Biochemist: What surface does this minibinder cover on its target, the mitochondrial inner membrane protease subunit from Pneumocystis?

The target sequence is: MEPIKSFRVMKNLKIFIQMLALVHFVNEKIFEIYPCSGPSMLPTLNVHGDFLGVDKWNGKNGRGCHVGNIIVAIKPGTTNVRIAKRIIGMPGDIVSKDPLVNSPEFIKVPEGHVWIMGDNLTHSLDSRSYGPVPMALIKGKVVCRVLPSFKWLNNGLSLSSKIAN

The 79-residue starting binder is: MSLINKKKEEPYGYRWVIEGGDAPLYGYLPPSYKPKSDEEIIEIMKELQKEVLEEEGITNPVIIRMRPSDPELDKLEEN

Predicted structure:
């Protein structure tokens, strides 16, 4: 009886450890939930209280990202400060640097970089200030907001609403 | 040659997009166009901006992008 009972306890411990390793793997490689704050993505994201679902598998290093996707990246010039911004230009794209001016300068986005901006153009520190962002700093692609209410965000390829002409 | 809201299949060399008005505007540069440098493309972007924004009456904020044509990406942007 003790050998049989001890075997079942060790089996259950092994299964539990395997489940913990699986959860750790998913969180490290596939999907993570990030808290988000700040005014730079208004009205798309709230100033406080948002928790974002981030696809790390398809989004890390800009893999599988396109213009219009929201990404989480390390802020250039820092080691651990995270930002959430929208991709405006992919490598090789020529983009206007500042949509708020009438005669904007243009830049070709270098290979291995993206041009990113916040949706709240007047209250965002983004590529207009720190230039193109290395794709290696991209940690994942935002696909949804999970809190305070669920909302898909992964359909962000269009940067303007379509209305009749 | 009108650049506004034209959609063409390959083989065009560059696609441009202007966002800021009621709907995105698209167009292509012809495949016979062969720019010598990025600066030449940028000068074309400035001329494109002037002509399209004035004719369409689009005002700031405006996002203007140009890239080599890619049918897969072109379809994604048109959704």
């Amino acid at each position: 009886m003790e050998p049989i009972k001890s075997f079942r306890v060790m089996k259950n411990l092994k299964i539990f450890i395997q489940m913990l390793a699986l959860v750790h793997f998913v969180n490290e490689k596939i999907f993570e939930i990030y808290p988000c704050s700040g005014p730079s993505m208004l009205p798309t994201l709230n100033v406080h209280g948002d928790f974002l679902g981030v696809d790390k598998w398809n989004g890390k290093n800009g893999r599988g990202c396109h213009v219009g996707n929201i990404i989480v990246a390390i802020k250039p010039g820092t080691t651990n400060v995270r930002i959430a911004k929208r991709i405006i230009g992919m490598p090789g794209d020529i983009v206007s640097k500042d949509p708020l001016v009438n005669s904007p300068e243009f830049i070709k986005v270098p290979e291995g970089h993206v041009w990113i901006m916040g949706d709240n153009l007047t209250h965002s520190l983004d590529s207009r200030s720190y230039g193109p962002v290395p794709m290696a700093l991209i940690k994942g692609k935002v696909v949804c907001r999970v809190l305070p209410s669920f909302k898909w965000l992964n359909n962000g390829l269009s940067l303007s609403s379509k209305i009749a002409n | 040659m009108s650049l506004i809201n034209k959609k063409k299949e390959e083989p065009y060399g560059y696609r441009w997009v202007i966002e800021g008005g009621d709907a995105p505007l698209y167009g292509y540069l012809p495949p016979s166009y062969k720019p010598k440098s990025d600066e030449e493309i940028i000068e074309i972007m400035k001329e494109l901006q002037k002509e399209v924004l004035e004719e369409e009456g689009i005002t700031n904020p405006v996002i203007i992008r140009m890239r080599p044509s890619d049918p897969e990406l072109d379809k994604l942007e048109e959704n």

Structural biologist: It covers a patch of strands and the loops beside them. The binder's third strand makes backbone hydrogen bonds with target Ile94 and Ser96, while its first helix lies over target Ile94, Phe106 and Lys108. All the structures and outcomes we discuss are computed, with no binding measurements behind them. Each candidate is compared with the working design, meaning the best so far, which is initially the starting binder.

Biochemist: What does I64M do in the binder's third strand?

Structural biologist: Ile64 hydrogen-bonds through its backbone to target Ser96 and rests against target Phe106. The mutation is predicted to destabilize the complex, so isoleucine stays. The candidate has no reliably modelled binding position, which leaves no contacts to explain the result.

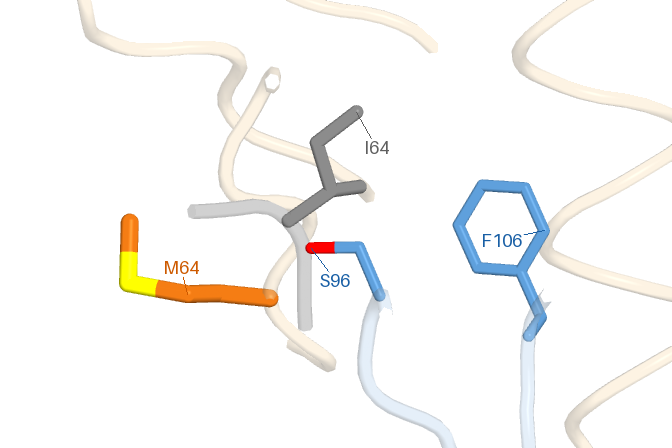
I64M laid onto the earlier design's pose, with the old side chain gray, the new one orange, and target Ser96 and Phe106 blue. Only one of the repeated predictions is pictured each time, with dashes for its possible hydrogen bonds; a bond that most other predictions lack is treated as absent in the text.

Biochemist: And R65L, next door?

Structural biologist: Arg65 lies against target Val67 and Val95. Leucine is predicted to be deleterious and is dropped. How this candidate docks is uncertain. Two valines might seem to invite leucine, but arginine's long, flexible chain may reach them better while keeping a charged tip in water.

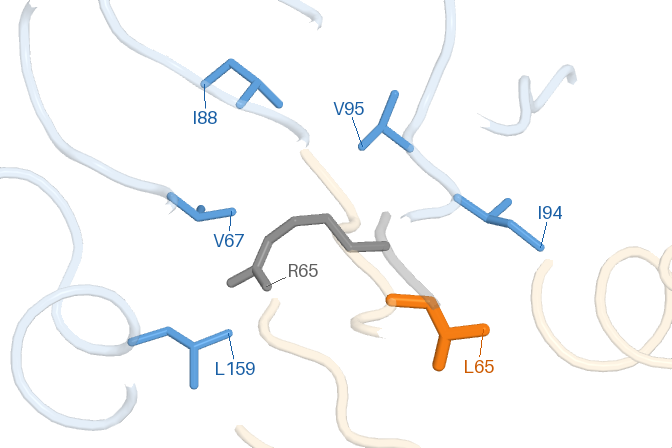
R65L with target Val67, Ile88, Ile94, Val95 and Leu159.

Biochemist: What about L76Y in the second helix?

Structural biologist: Leu76 touches target His66 and Leu157. The change is predicted to be neutral, so leucine remains. Tyrosine touches only His66. Elsewhere, binder Arg65 gains contact with target Asp93, and binder Glu19 loses its hydrogen bond to target Leu159, with no apparent net effect.

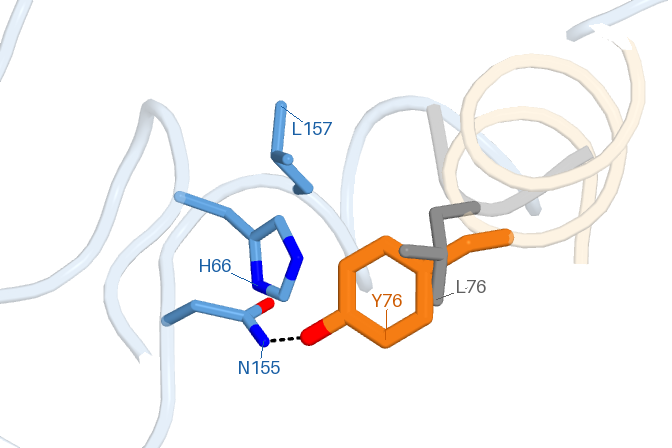
L76Y with target His66, Asn155 and Leu157.

Biochemist: How does E19Y fare in the first strand?

Structural biologist: Glu19 hydrogen-bonds to the backbone of target Leu159 and Ser160 and leans on Leu159. This candidate scores far above the working design and replaces it. Tyr19 itself only grazes target Val67. However, binder Arg65 gains packing and a salt bridge with target Asp93, and binder Asp38 reaches target Ile94. Binder Ile64 and Leu76 lose touch with target Phe106 and Leu157, respectively. The benefit may come from how the wider interface settles, since the ring's own contact hardly explains it.

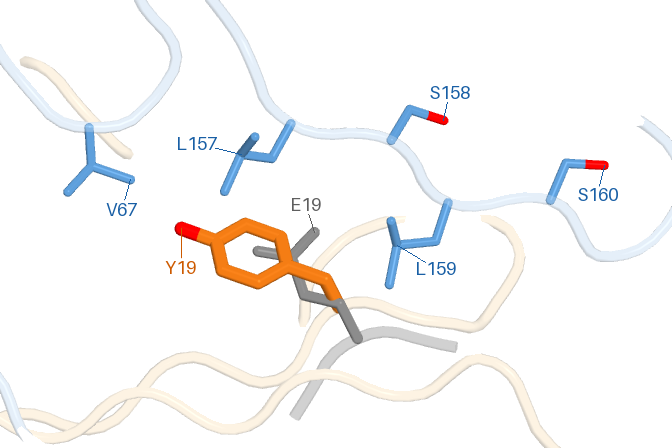
E19Y with target Val67, Leu157, Ser158, Leu159 and Ser160.

Biochemist: What if Y19A then trims that ring to a methyl group?

Structural biologist: Tyr19 has just that glancing contact with target Val67. Alanine is expected to reduce affinity, so tyrosine is kept. Ala19 meets target Leu157, and a backbone hydrogen bond between binder Val62 and target Pro99 disappears. The larger side chain may help support the binder's shape in this version of the design.

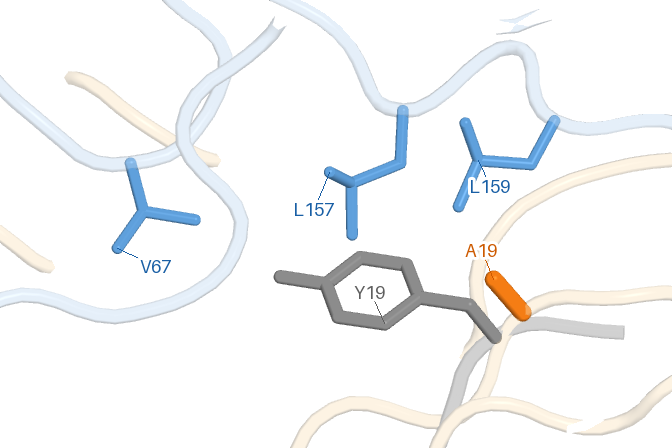
Y19A with target Val67, Leu157 and Leu159.

Biochemist: What happens with P24V, in a binder loop?

Structural biologist: Pro24 brushes target Leu157. Valine is predicted to be harmful and is not adopted. The binder shifts: its Val24 and Tyr26 meet target Leu159, its Ile63 meets target Met117, and its Arg65 loses the salt bridge to target Asp93. Proline restricts the backbone, so it may hold this loop in a more suitable shape. New contacts alone do not make a better design.

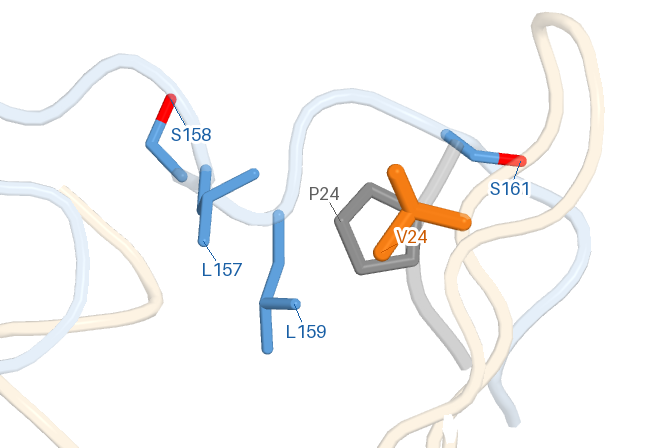
P24V with target Leu157, Ser158, Leu159 and Ser161.

Biochemist: And M45F in the first helix?

Structural biologist: Met45 nestles against target Ile94 and Phe106. Phenylalanine is predicted to destabilize the complex severely, and methionine stays. No dependable docking arrangement emerges. A rigid ring probably cannot fit where the flexible methionine does, although both are hydrophobic.

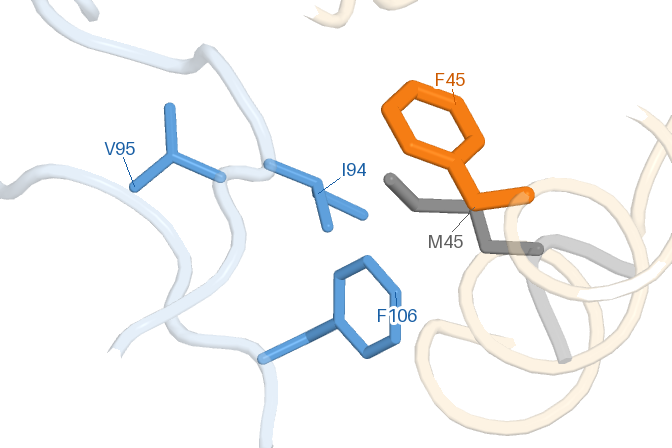
M45F with target Ile94, Val95 and Phe106.

Biochemist: What does P61S do in the loop before the third strand?

Structural biologist: Pro61 sits against target Pro99 and Leu121. The candidate scores below the working design and is set aside. Serine still touches Pro99 and hydrogen-bonds to its backbone, but no longer reaches Leu121. Binder Val62 loses its backbone bond to target Pro99, while binder Ile63 gains target Met117. The new hydrogen bond seems a poor substitute for proline's rigid, nonpolar ring.

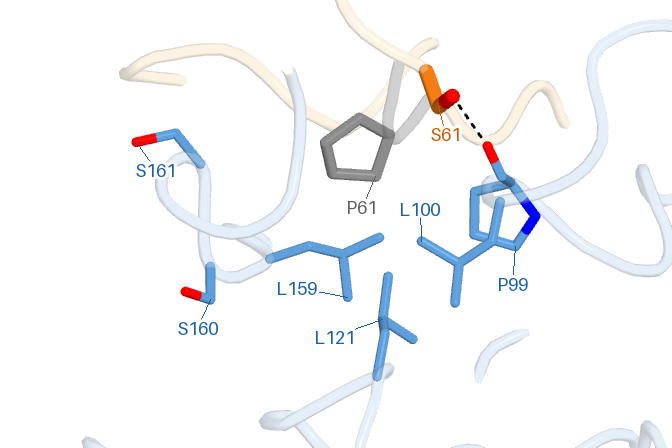
P61S with nearby target residues, including Pro99, Leu100 and Leu121.

Biochemist: Back in the first helix, how about M45Y?

Structural biologist: This again replaces the methionine lying on target Ile94 and Phe106. It is expected to reduce affinity sharply and is rejected. As with phenylalanine, the binder cannot be placed with confidence. Together, the two suggest that an aromatic ring is the wrong shape here, with or without a hydroxyl.

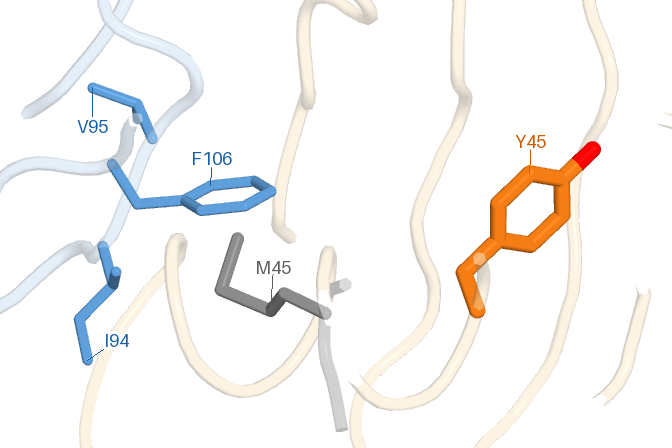
M45Y laid onto the earlier design's pose, with target Ile94, Val95 and Phe106.

Biochemist: And the loop mutation N60Y?

Structural biologist: Asn60 makes a hydrogen bond to target Asn102. Tyrosine is predicted to be beneficial and joins Tyr19 in the working design. It has no persistent target contact itself, but binder Pro61 trades target Leu121 for Leu100, binder Ile63 gains target Met117, and binder Ile64 regains target Phe106. The gain may therefore come indirectly, through better seating of the strand. Binder Val62 loses its bond to target Pro99 here too, so that bond appears dispensable.

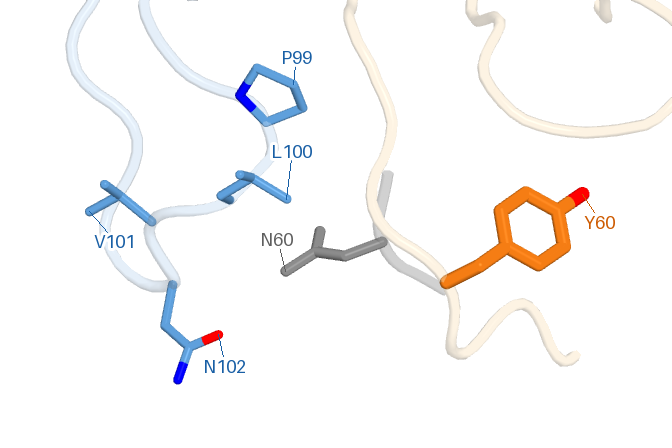
N60Y with target Pro99, Leu100, Val101 and Asn102.

Biochemist: What comes of removing a loop side chain with D22G?

Structural biologist: Asp22 lies against target Lys162 and forms a salt bridge with it. Glycine is predicted to be harmless, though it is not carried forward. Its backbone hydrogen-bonds to target Ser158, binder Tyr19 picks up target Leu159, and binder Arg65 loses its salt bridge to target Asp93. Either the changes offset each other or these charge pairs contribute little, as is common near solvent.

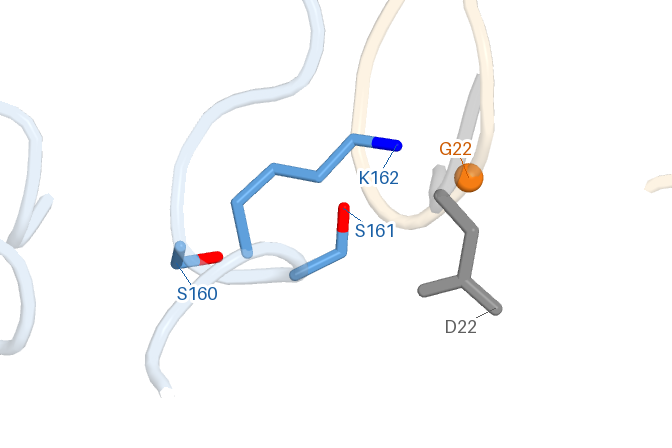
D22G with target Ser160, Ser161 and Lys162.

Biochemist: And adding a charge beside it, with A23D?

Structural biologist: Ala23 has no lasting contact with the target. The candidate scores about level with the working design, which stays as it is. Aspartate finds no steady partner either, which probably explains the indifference.

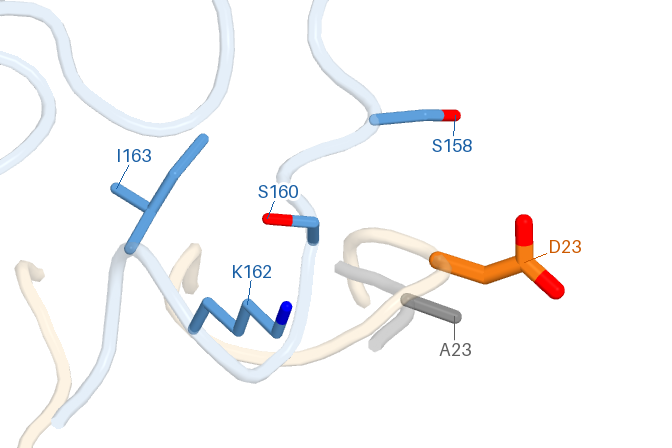
A23D with target Ser158, Ser160, Lys162 and Ile163.

Biochemist: What does I64M do with Tyr19 and Tyr60 in the binder?

Structural biologist: Ile64 has its backbone bonds to target Ser96 and its contact with target Phe106. This time methionine is predicted to stabilize the complex, and it enters the working design. It preserves those interactions, while binder Asp38 and Arg67 lose contact with target Ile94 and Asp93, respectively. The contacts do not explain the gain. Since the same mutation is unfavorable in the starting binder, its flexibility may pay off only once the strand is well seated.

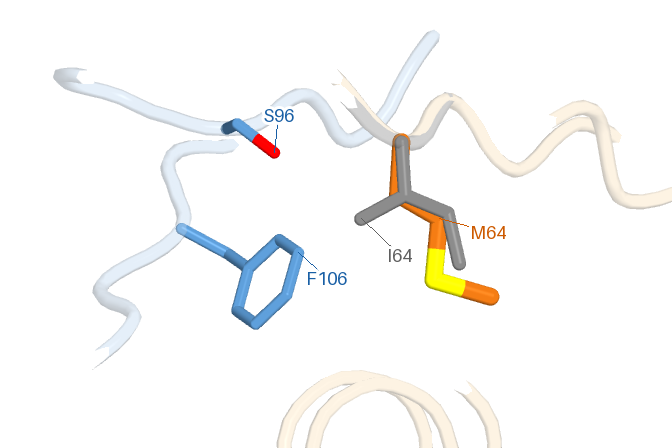
I64M with target Ser96 and Phe106.

Biochemist: How does the second helix take L76A?

Structural biologist: In this working design, Leu76 no longer touches the target consistently. Alanine is predicted to be neutral, and leucine is retained. Ala76 is equally detached, and binder Asp22 loses its salt bridge to target Lys162 at no evident cost. With both larger and smaller residues tolerated, position 76 looks peripheral.

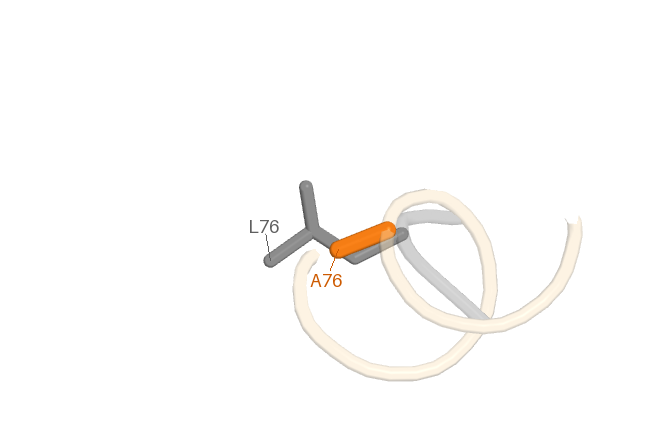
L76A, with no target residue close enough to be drawn.

Biochemist: What about P61W?

Structural biologist: Pro61 now rests on target Pro99 and Leu100. Tryptophan is predicted to be strongly deleterious, so proline stays. The new ring contacts target Leu100 and Leu121, and the binder moves. Its Ile4 and Trp16 reach target Ile163 and its Val17 reaches target Leu157, but its Met64 leaves target Phe106 and its Asp22 salt bridge breaks. The bulky ring likely pushes the binder out of its preferred position.

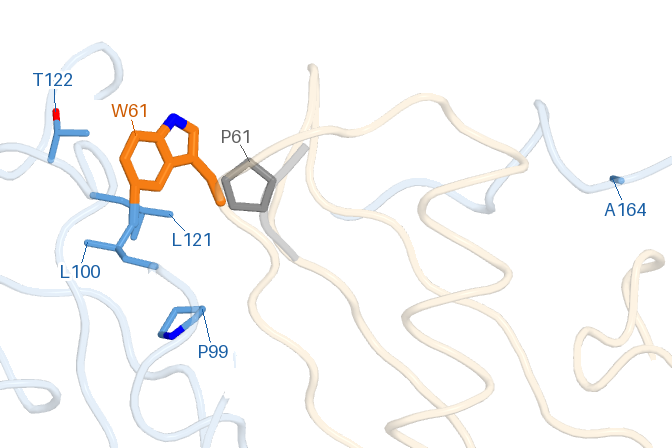
P61W with target Pro99, Leu100, Leu121, Thr122 and Ala164.

Biochemist: And D38N, which removes a charge from the first helix?

Structural biologist: Asp38 touches target Lys108 and pairs with its charge. Asparagine is expected to leave affinity about unchanged and is not taken up. It stays against Lys108 and hydrogen-bonds to it, while binder Ile63 loses target Met117. A neutral polar partner apparently serves this lysine about as well.

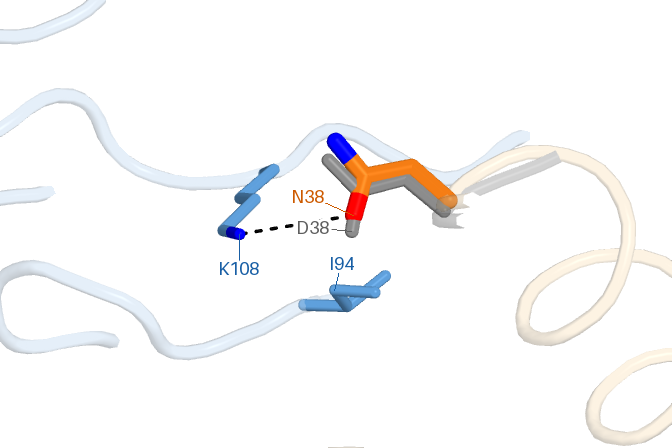
D38N with target Ile94 and Lys108.

Biochemist: What if Y19E puts the original glutamate back?

Structural biologist: Tyr19 now lies against target Leu157. The reversal is predicted to be neutral, and the working design keeps tyrosine. Glutamate only skims target Leu157, Ser158 and Leu159, and the salt bridges from binder Asp22 and Arg65 are lost. Tyrosine's large earlier advantage thus seems to depend on context. Perhaps binder Tyr60 and Met64 now steady the interface without it.

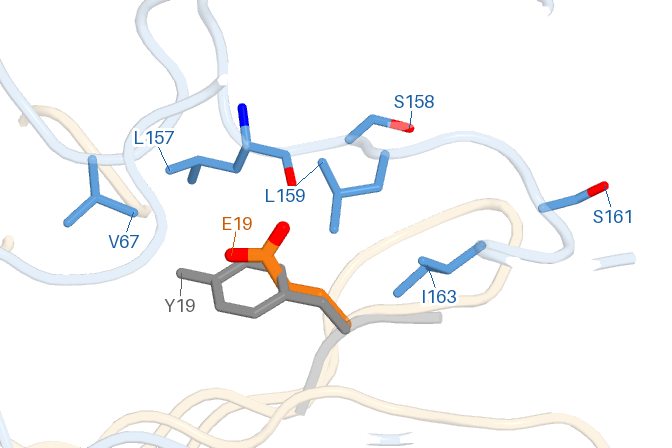
Y19E with nearby target residues, including Val67, Leu157, Ser158 and Leu159.

Biochemist: How does M45N fare?

Structural biologist: Met45 still spans target Ile94 and Phe106. The candidate scores far below the working design and is discarded. Asparagine keeps only Phe106, and the binder repositions, bringing its Ile4, Trp16 and Tyr19 against target Ile163, Ser160 and Arg86, respectively. Binder Met64 loses target Phe106, and binder Asp22 loses its salt bridge. A short polar side chain probably cannot cover this hydrophobic patch.

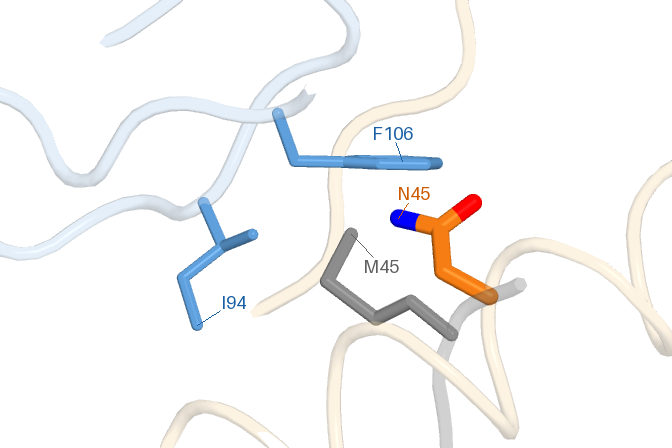
M45N with target Ile94 and Phe106.

Biochemist: Which design ranks highest overall?

Structural biologist: The one carrying E19Y, N60Y and I64M. It scores far above the starting binder, and its interface is predicted with confidence.

Its sequence is: MSLINKKKEEPYGYRWVIYGGDAPLYGYLPPSYKPKSDEEIIEIMKELQKEVLEEEGITYPVIMRMRPSDPELDKLEEN

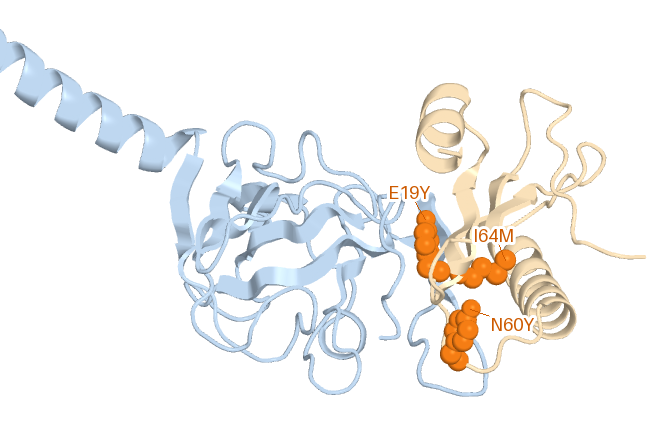
The whole final complex, with the target pale blue, the binder pale orange, and the side chains changed by E19Y, N60Y and I64M as orange spheres.

Biochemist: So what does this target want from a binder?

Structural biologist: The predictions favor a paired strand flanked by well-fitted hydrophobic side chains. Binder Met64 and Met66 supply backbone bonds to target Ser96 and Ile94, and binder Ile63 covers target Ile88, Pro99 and Met117. From the binder's first helix, Ile41, Ile42, Met45 and Lys46 together cover target Ile94 and Phe106. Binder position 45 favors flexible, nonpolar methionine, and position 61 favors compact proline against target Pro99 and Leu100. At 65, arginine suits both target Val67 and Val95 and the acidic Asp93.

Tyrosines at binder positions 19 and 60 are favored, probably for indirect reasons, though the value of Tyr19, like that of Met64, depends on the rest of the sequence. Binder positions 22, 23, 38 and 76 tolerate the substitutions tried, and the salt bridges to target Lys108 and Lys162 each look optional. The predictions argue against aromatic rings or a short polar residue at 45, serine or tryptophan at 61, leucine at 65, and valine in place of the loop proline at 24.